Interviewer: The target is the ribonuclease P protein component from Bacillota.

Target sequence: MFELPRRRMLKRRNDFQRVYRKGRSLANRYFVLYVFESEELAGRVGFAAGKKLGCAVKRNRVKRLLRESYRLHQQELRPGVALLLVGRQAMLDVKCPVVEKAFISLGRKAGIFKKD

Starting nanobody sequence: QVQLVESGGGLVQPGGSLRLSCAASGRSFPYYLMNWVRQPPGKGLEWVSGISQYGNFKTYADSVEGRFTIIRDNDKKMVYLQMTSLKTEDTAVYYCARTDPSDGDFVYEGQGTQVTVSS

In silico complex, binder last:
């Protein structure tokens, strides 16, 4: 239920490019969310942290916080979307609960969750 | 490349309004999520608001939600920040920034525009 297997990841550079060039984007203080409507890439997700965030340890922490927030809520996502989450510098100073709340809030604004 | 020039700041009283403008150049402007960020006196930059490429998704920091509105006009290559109900804590230099799509960072090139809210 909460597993996020490697096959669900955006892997190819071209797929990343399609998502953030053609997808719609929203941002908050902590990260940018790209949403791409695509049956081909539906259910795929990518996590990014740029080199300006610092060393590999810092970048990997940012990606891990984003991945954890996504993983805990992935069953709530509607079908037909590919997502890309790109961490911002403010994530260096926060823990998982803050990022998780920010993901839910931004995801609701982006319309990525299933309707009840 | 996108170049950005901010304007429209000034001195206002608490409760007042201002509209900040950001003039952009470059044909890649419509591809960027645009932001307003600000630097209060003696503090670091803080994110204020963001707007999606087509203007249909707008986000705000909690401290300004309900008071500020971000707007873009892709044909004129403009971004605006309509500010109302201004408070003394809104005093800052305001910058227009694009989002680097690869790392989410703020890219700003202008001098910013000073907003001072004081009675």
């Amino acid at each position: 239920m909460f597993e996020l297997p490697r096959r669900r990841m955006l892997k190819r550079r071209n797929d990343f490019q399609r998502v953030y060039r053609k997808g719609r984007s929203l941002a908050n203080r902590y990260f940018v969310l790209y949403v791409f409507e695509s049956e081909e890439l539906a259910g795929r997700v990518g996590f990014a942290a740029g080199k300006k965030l610092g060393c590999a340890v810092k970048r990997n922490r940012v990606k891990r916080l984003l991945r954890e927030s996504y993983r805990l809520h992935q069953q709530e996502l509607r079908p037909g979307v590919a997502l890309l989450l790109v961490g911002r510098q403010a994530m260096l100073d926060v823990k998982c609960p803050v990022v998780e709340k920010a993901f839910i809030s931004l995801g609701r604004k982006a319309g990525i969750f299933k309707k009840d | 490349q996108v170049q950005l020039v901010e304007s429209g700041g000034g001195l206002v009283q608490p409760g007042g309004s201002l509209r900040l403008s950001c003039a952009a150049s470059g044909r890649s402007f419509p591809y960027y999520l645009m932001n307003w960020v600000r630097q209060p006196p003696g503090k670091g930059l803080e994110w204020v608001s963001g707007i999606s490429q087509y203007g249909n998704f707008k986000t705000y920091a909690d401290s300004v939600e309900g008071r500020f509105t971000i707007i873009r006009d892709n044909d004129k290559k403009m971004v605006y920040l309509q500010m109302t109900s201004l408070k003394t804590e809104d005093t800052a230099v305001y910058y227009c920034a694009r989002t680097d799509p690869s790392d989410g960072d703020f890219v700003y090139e202008g001098q910013g525009t000073q907003v001072t809210v004081s009675s």

Designer: All structures and binding effects here are computed predictions, not laboratory measurements.

Interviewer: Numbering sequentially along each chain, should the nanobody's L33V be considered a gain-of-binding mutant?

Designer: No, it is predicted to lose a great deal of binding. L33 lies against target S25, L26 and A27, and the shorter valine may fail to reach them. The mutant has no reliable binding pose, so that is only an inference. The starting sequence remains the working design.

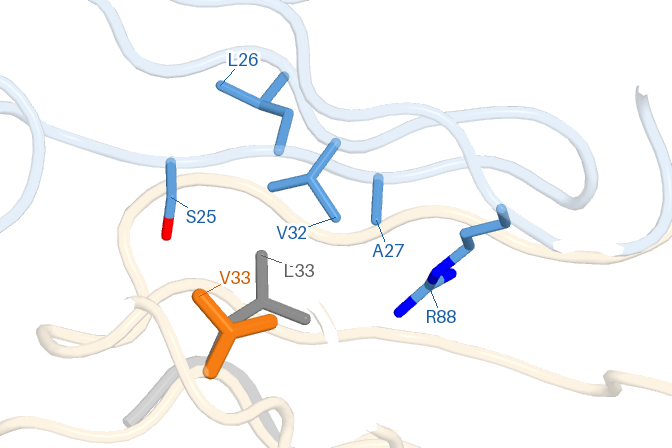
L33V is laid onto the earlier pose, with the old side chain gray, the new one orange, and target residues including S25, L26 and A27 blue. Dashes in these pictures mark polar contacts in a single prediction; a bond that most other predictions lack is treated as absent in the text.

Interviewer: Should N56D with F57W go into affinity maturation?

Designer: Yes, the pair is predicted to boost binding. N56 has no stable partner, whereas D56 forms a salt bridge with target R24. The larger ring of W57 keeps phenylalanine's contacts with target R24 and L26 and adds S25, V35 and A110. Binder Y54 also meets R24, and the P101 backbone hydrogen-bonds to target Y34. Both substitutions are carried forward, sharing the credit.

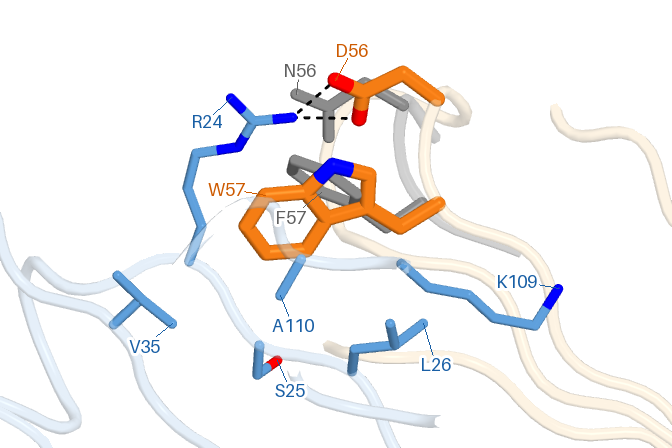
N56D and F57W are shown with target R24, S25, L26, V35 and A110.

Interviewer: Is D56S with W57A a favourable change?

Designer: No, the prediction is unfavourable. Serine gives up the salt bridge to target R24, and alanine retains only L26 from the patch that tryptophan covers. The working design keeps D56 and W57.

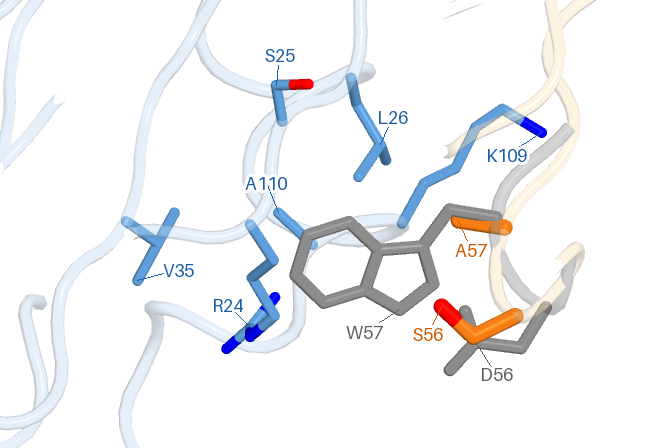
D56S and W57A are shown with target R24, L26, V35 and A110.

Interviewer: Is the mutant with Q53L and D56E a better binder than the working design?

Designer: No, it is modelled as poorer and is set aside. Q53 hydrogen-bonds to target S25 and the backbone of G23 and S25, which leucine's side chain cannot do. E56 keeps the negative charge but only grazes target R24, so length may matter too. Either substitution could be responsible.

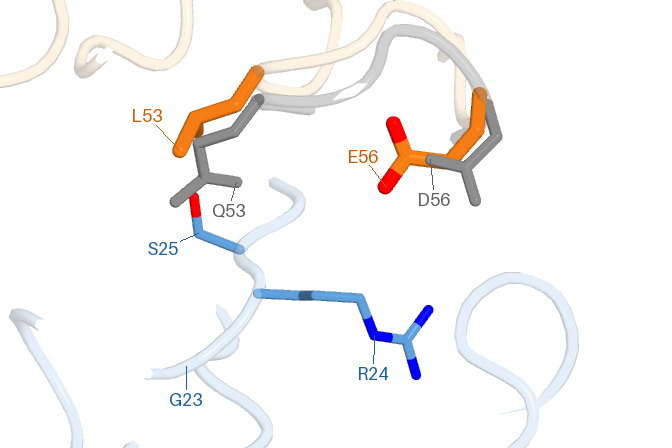
Q53L and D56E are shown with target G23, R24 and S25.

Interviewer: Will the target be bound less tightly after L33Y?

Designer: Yes, less tightly in the prediction, so leucine stays. Tyrosine gains a hydrogen bond to the backbone of target A27 but loses contact with V32, and binder Q53 loses its bonds to target S25. The bulky ring may disturb its neighbours.

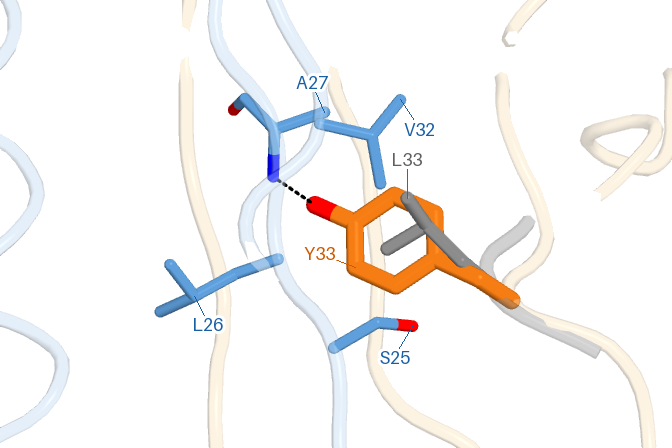
L33Y is shown with target S25, L26, A27 and V32.

Interviewer: Would G104S make the binder better?

Designer: Probably not; it is predicted to be worse, and glycine stays. Serine keeps the backbone hydrogen bond to target R88, touches V86 and bonds to the backbone of G87. These added contacts do not explain the decline.

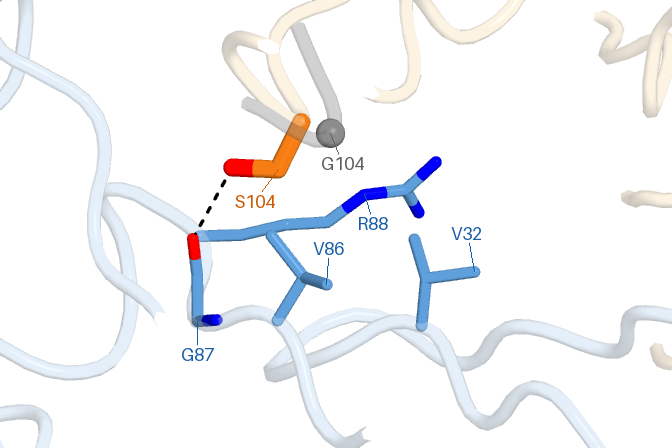
G104S is shown with target V86, G87 and R88.

Interviewer: Does S102E count as a gain-of-binding mutant?

Designer: Yes, it is predicted to gain binding. Serine only brushes target Y20 and V86. The longer glutamate hydrogen-bonds to target Q17, rests against Y20 and bonds to that tyrosine through its own backbone. The extra reach probably helps, and E102 joins the working design.

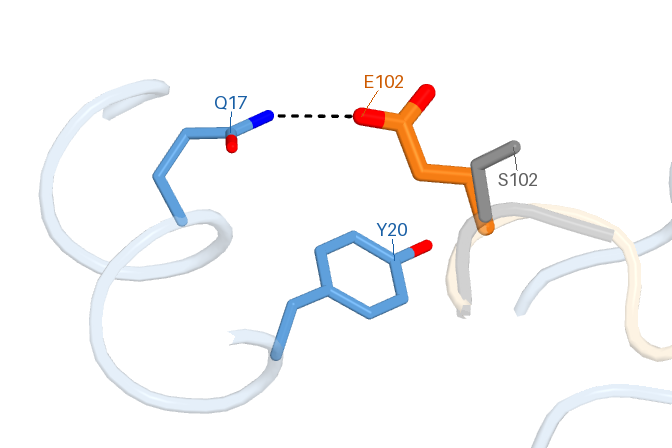
S102E is shown with target Q17 and Y20.

Interviewer: Should W57I go into affinity maturation?

Designer: No, it is expected to undermine binding. Tryptophan spans target R24, S25, L26, V35 and A110, while isoleucine reaches only L26. Binder Q53 gains a bond to target G23, but E102 loses its bond to target Q17. Hydrophobicity without breadth seems insufficient here.

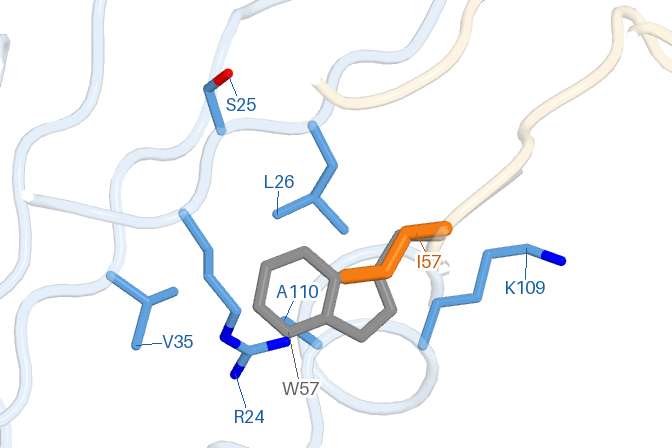
W57I is shown with target R24, S25, L26, V35 and A110.

Interviewer: Is L33I with F106L favourable for binding?

Designer: No, it is computed to be unfavourable, and neither is kept. L33 now touches target L26, and isoleucine adds S25. Binder position 106 rests against target R88 with either side chain. The contacts reveal neither the cause nor which substitution matters.

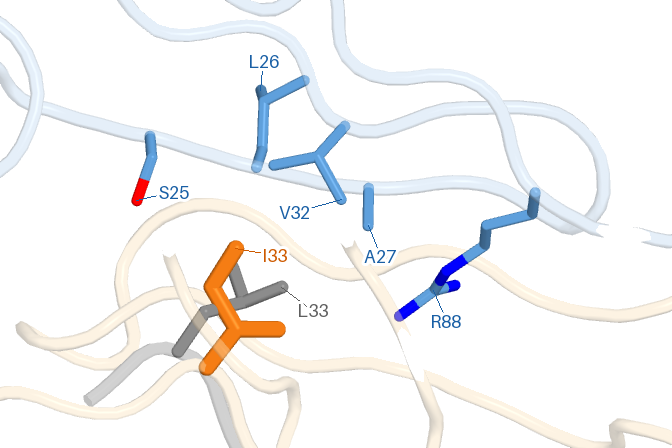
L33I is shown with target S25, L26, A27, V32 and R88.

Interviewer: Does Q53S with G104M bind better than the working design?

Designer: No, it is predicted to be far poorer and is dropped. No dependable pose emerges. Serine may be too short for glutamine's hydrogen bonds to target S25, and methionine may crowd the spot where glycine's backbone bonds to target R88.

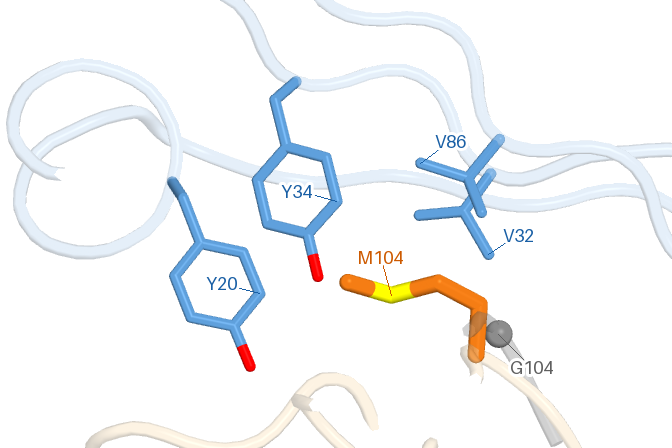
G104M is shown with target Y20, V32, Y34 and V86.

Interviewer: Will N35H loosen the hold on the target?

Designer: Yes, greatly, according to the prediction, so N35 stays. Histidine still hydrogen-bonds to target R88, but binder T99 loses its bond to that arginine and P101 its bond to target Y34. Binder E102 trades packing against target Y20 for a salt bridge with R13. The larger ring may unsettle the adjacent loop.

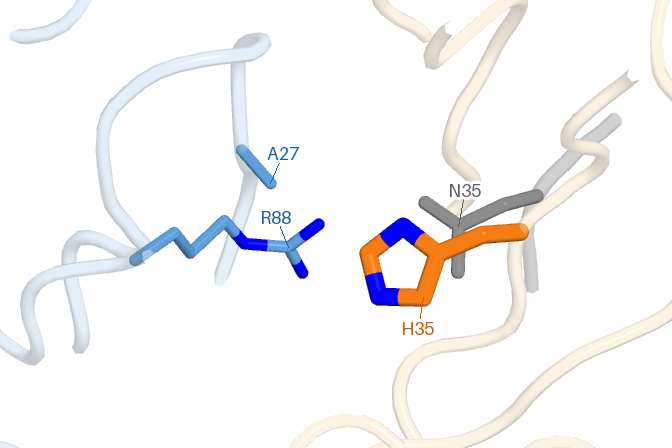
N35H is shown with target A27 and R88.

Interviewer: Would D56M with G104D improve the binder?

Designer: Probably not; the prediction is far worse, and neither is retained. The mutant cannot be placed reliably. Methionine lacks the charge that pairs D56 with target R24, and aspartate may not fit where glycine bonds to target R88.

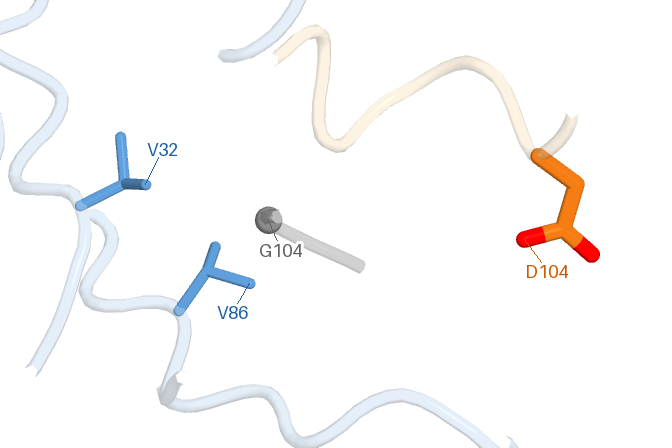
G104D is laid onto the earlier pose beside target V32 and V86.

Interviewer: Is G104L alone a gain-of-binding mutant?

Designer: No, predicted binding falls sharply, so G104 remains. Without a trustworthy pose, the fate of its backbone bond to target R88 is unknown. Since even serine does worse, this position may need glycine's small size or backbone flexibility.

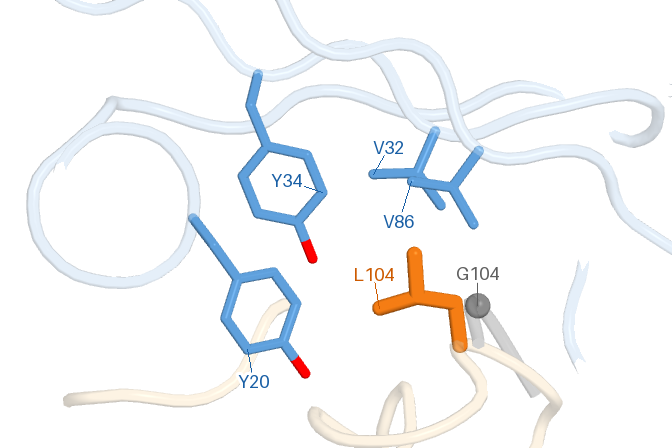
G104L is shown with target Y20, V32, Y34 and V86.

Interviewer: Does Y54D belong in affinity maturation?

Designer: Yes, it is expected to boost binding and is carried forward. Y54 has no persistent contact in the current working design, whereas aspartate forms a salt bridge with target R24. That arginine's positive group apparently accommodates a second acidic partner alongside binder D56.

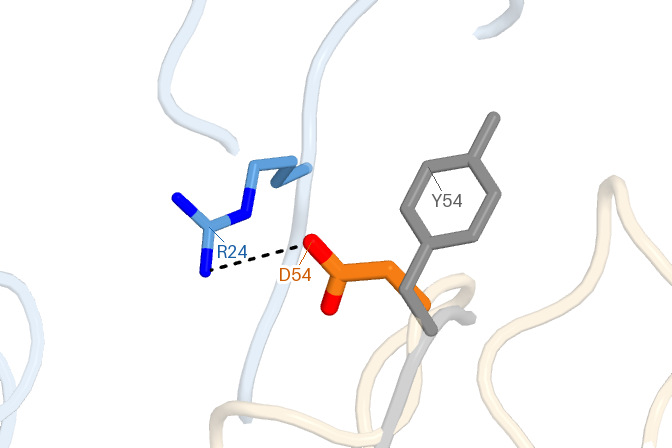
Y54D is shown with target R24.

Interviewer: Is T59I a favourable substitution?

Designer: No, it is modelled as strongly unfavourable, so threonine stays. Isoleucine still touches target L26 and K109 but loses the contact with A27 and the hydrogen bond to its backbone, plausibly for lack of a hydroxyl. Binder N35 also loses its bond to target R88. Gains elsewhere, including a salt bridge from binder E65 to target K109, apparently cannot compensate.

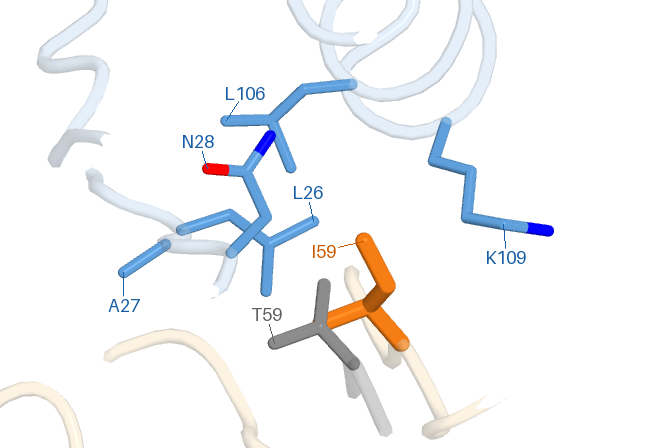
T59I is shown with target L26, A27 and K109.

Interviewer: Is the W57S mutant better than the working design?

Designer: No, it is predicted to bind more weakly, and tryptophan stays. Serine hydrogen-bonds to target R24 and touches L26, but gives up S25, V35 and A110. The new bond seems a poor exchange for broad packing.

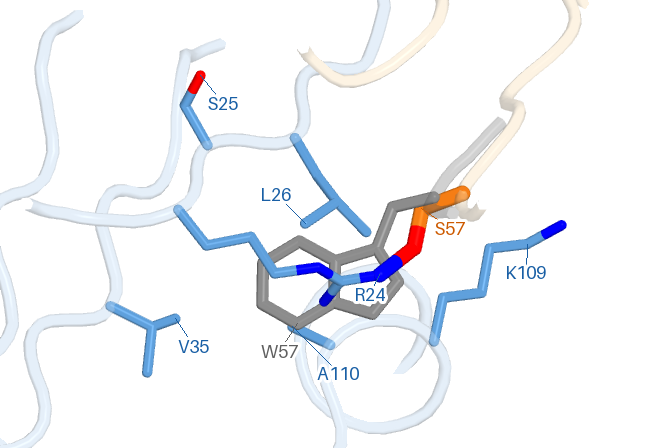
W57S is shown with target R24, S25, L26, V35 and A110.

Interviewer: Will the target be held less tightly after T99D with P101I?

Designer: No, more tightly in the prediction, and both enter the working design. Aspartate turns threonine's hydrogen bond with target R88 into a salt bridge. Isoleucine extends proline's contact with target Y20 to the hydrophobic F16 and V86. Binder E102 and D103 also gain backbone-to-backbone bonds with target K51 and K52, respectively, although binder G104 loses its bond to R88 and L33 its contact with target L26. Neither substitution can be credited alone.

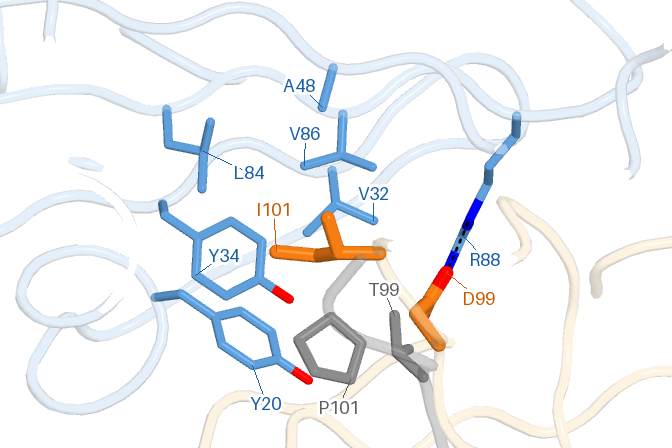
T99D and P101I are shown with target Y20, Y34, V86 and R88.

Interviewer: Would L33V with T59F make the binder better?

Designer: Probably not; it is computed to be far worse and is discarded. There is no credible pose to inspect. Valine shortens a side chain that touches target V32, and phenylalanine removes the hydroxyl suited to bonding with the backbone of target A27. Either could contribute.

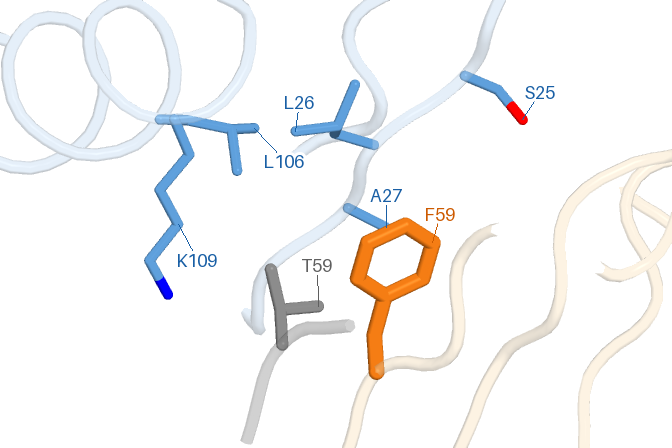
T59F is shown with target L26, A27 and K109.

Interviewer: Which design ranks highest overall?

Designer: The one carrying Y54D, N56D, F57W, T99D, P101I and S102E. It is predicted to bind far better than the start, with a confidently modelled interface.

Final sequence: QVQLVESGGGLVQPGGSLRLSCAASGRSFPYYLMNWVRQPPGKGLEWVSGISQDGDWKTYADSVEGRFTIIRDNDKKMVYLQMTSLKTEDTAVYYCARDDIEDGDFVYEGQGTQVTVSS

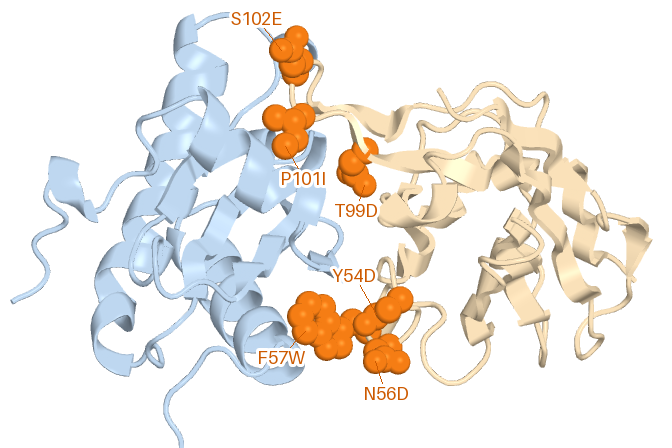
The final complex shows the target in pale blue and the binder in pale orange, with side chains that differ from the start as orange spheres.

Interviewer: What does this target want from a binder?

Designer: The predictions favour acidic side chains facing its arginines: binder D54 and D56 at target R24, and binder D99 at target R88. They also favour broad hydrophobic packing, with tryptophan at 57 over target L26, V35 and A110, and isoleucine at 101 against target F16, Y20 and V86. The evidence for D56, D99 and I101 comes only from paired substitutions. At 102, glutamate is preferred to serine.

Around these, the predictions favour keeping binder L33 and the polar N35, Q53 and T59, which hydrogen-bond to target R88, S25 and A27, respectively. They argue against adding a side chain at 104, shrinking 57, reshaping 33 or 35, and making 59 hydrophobic, even when the substitution brings a new contact.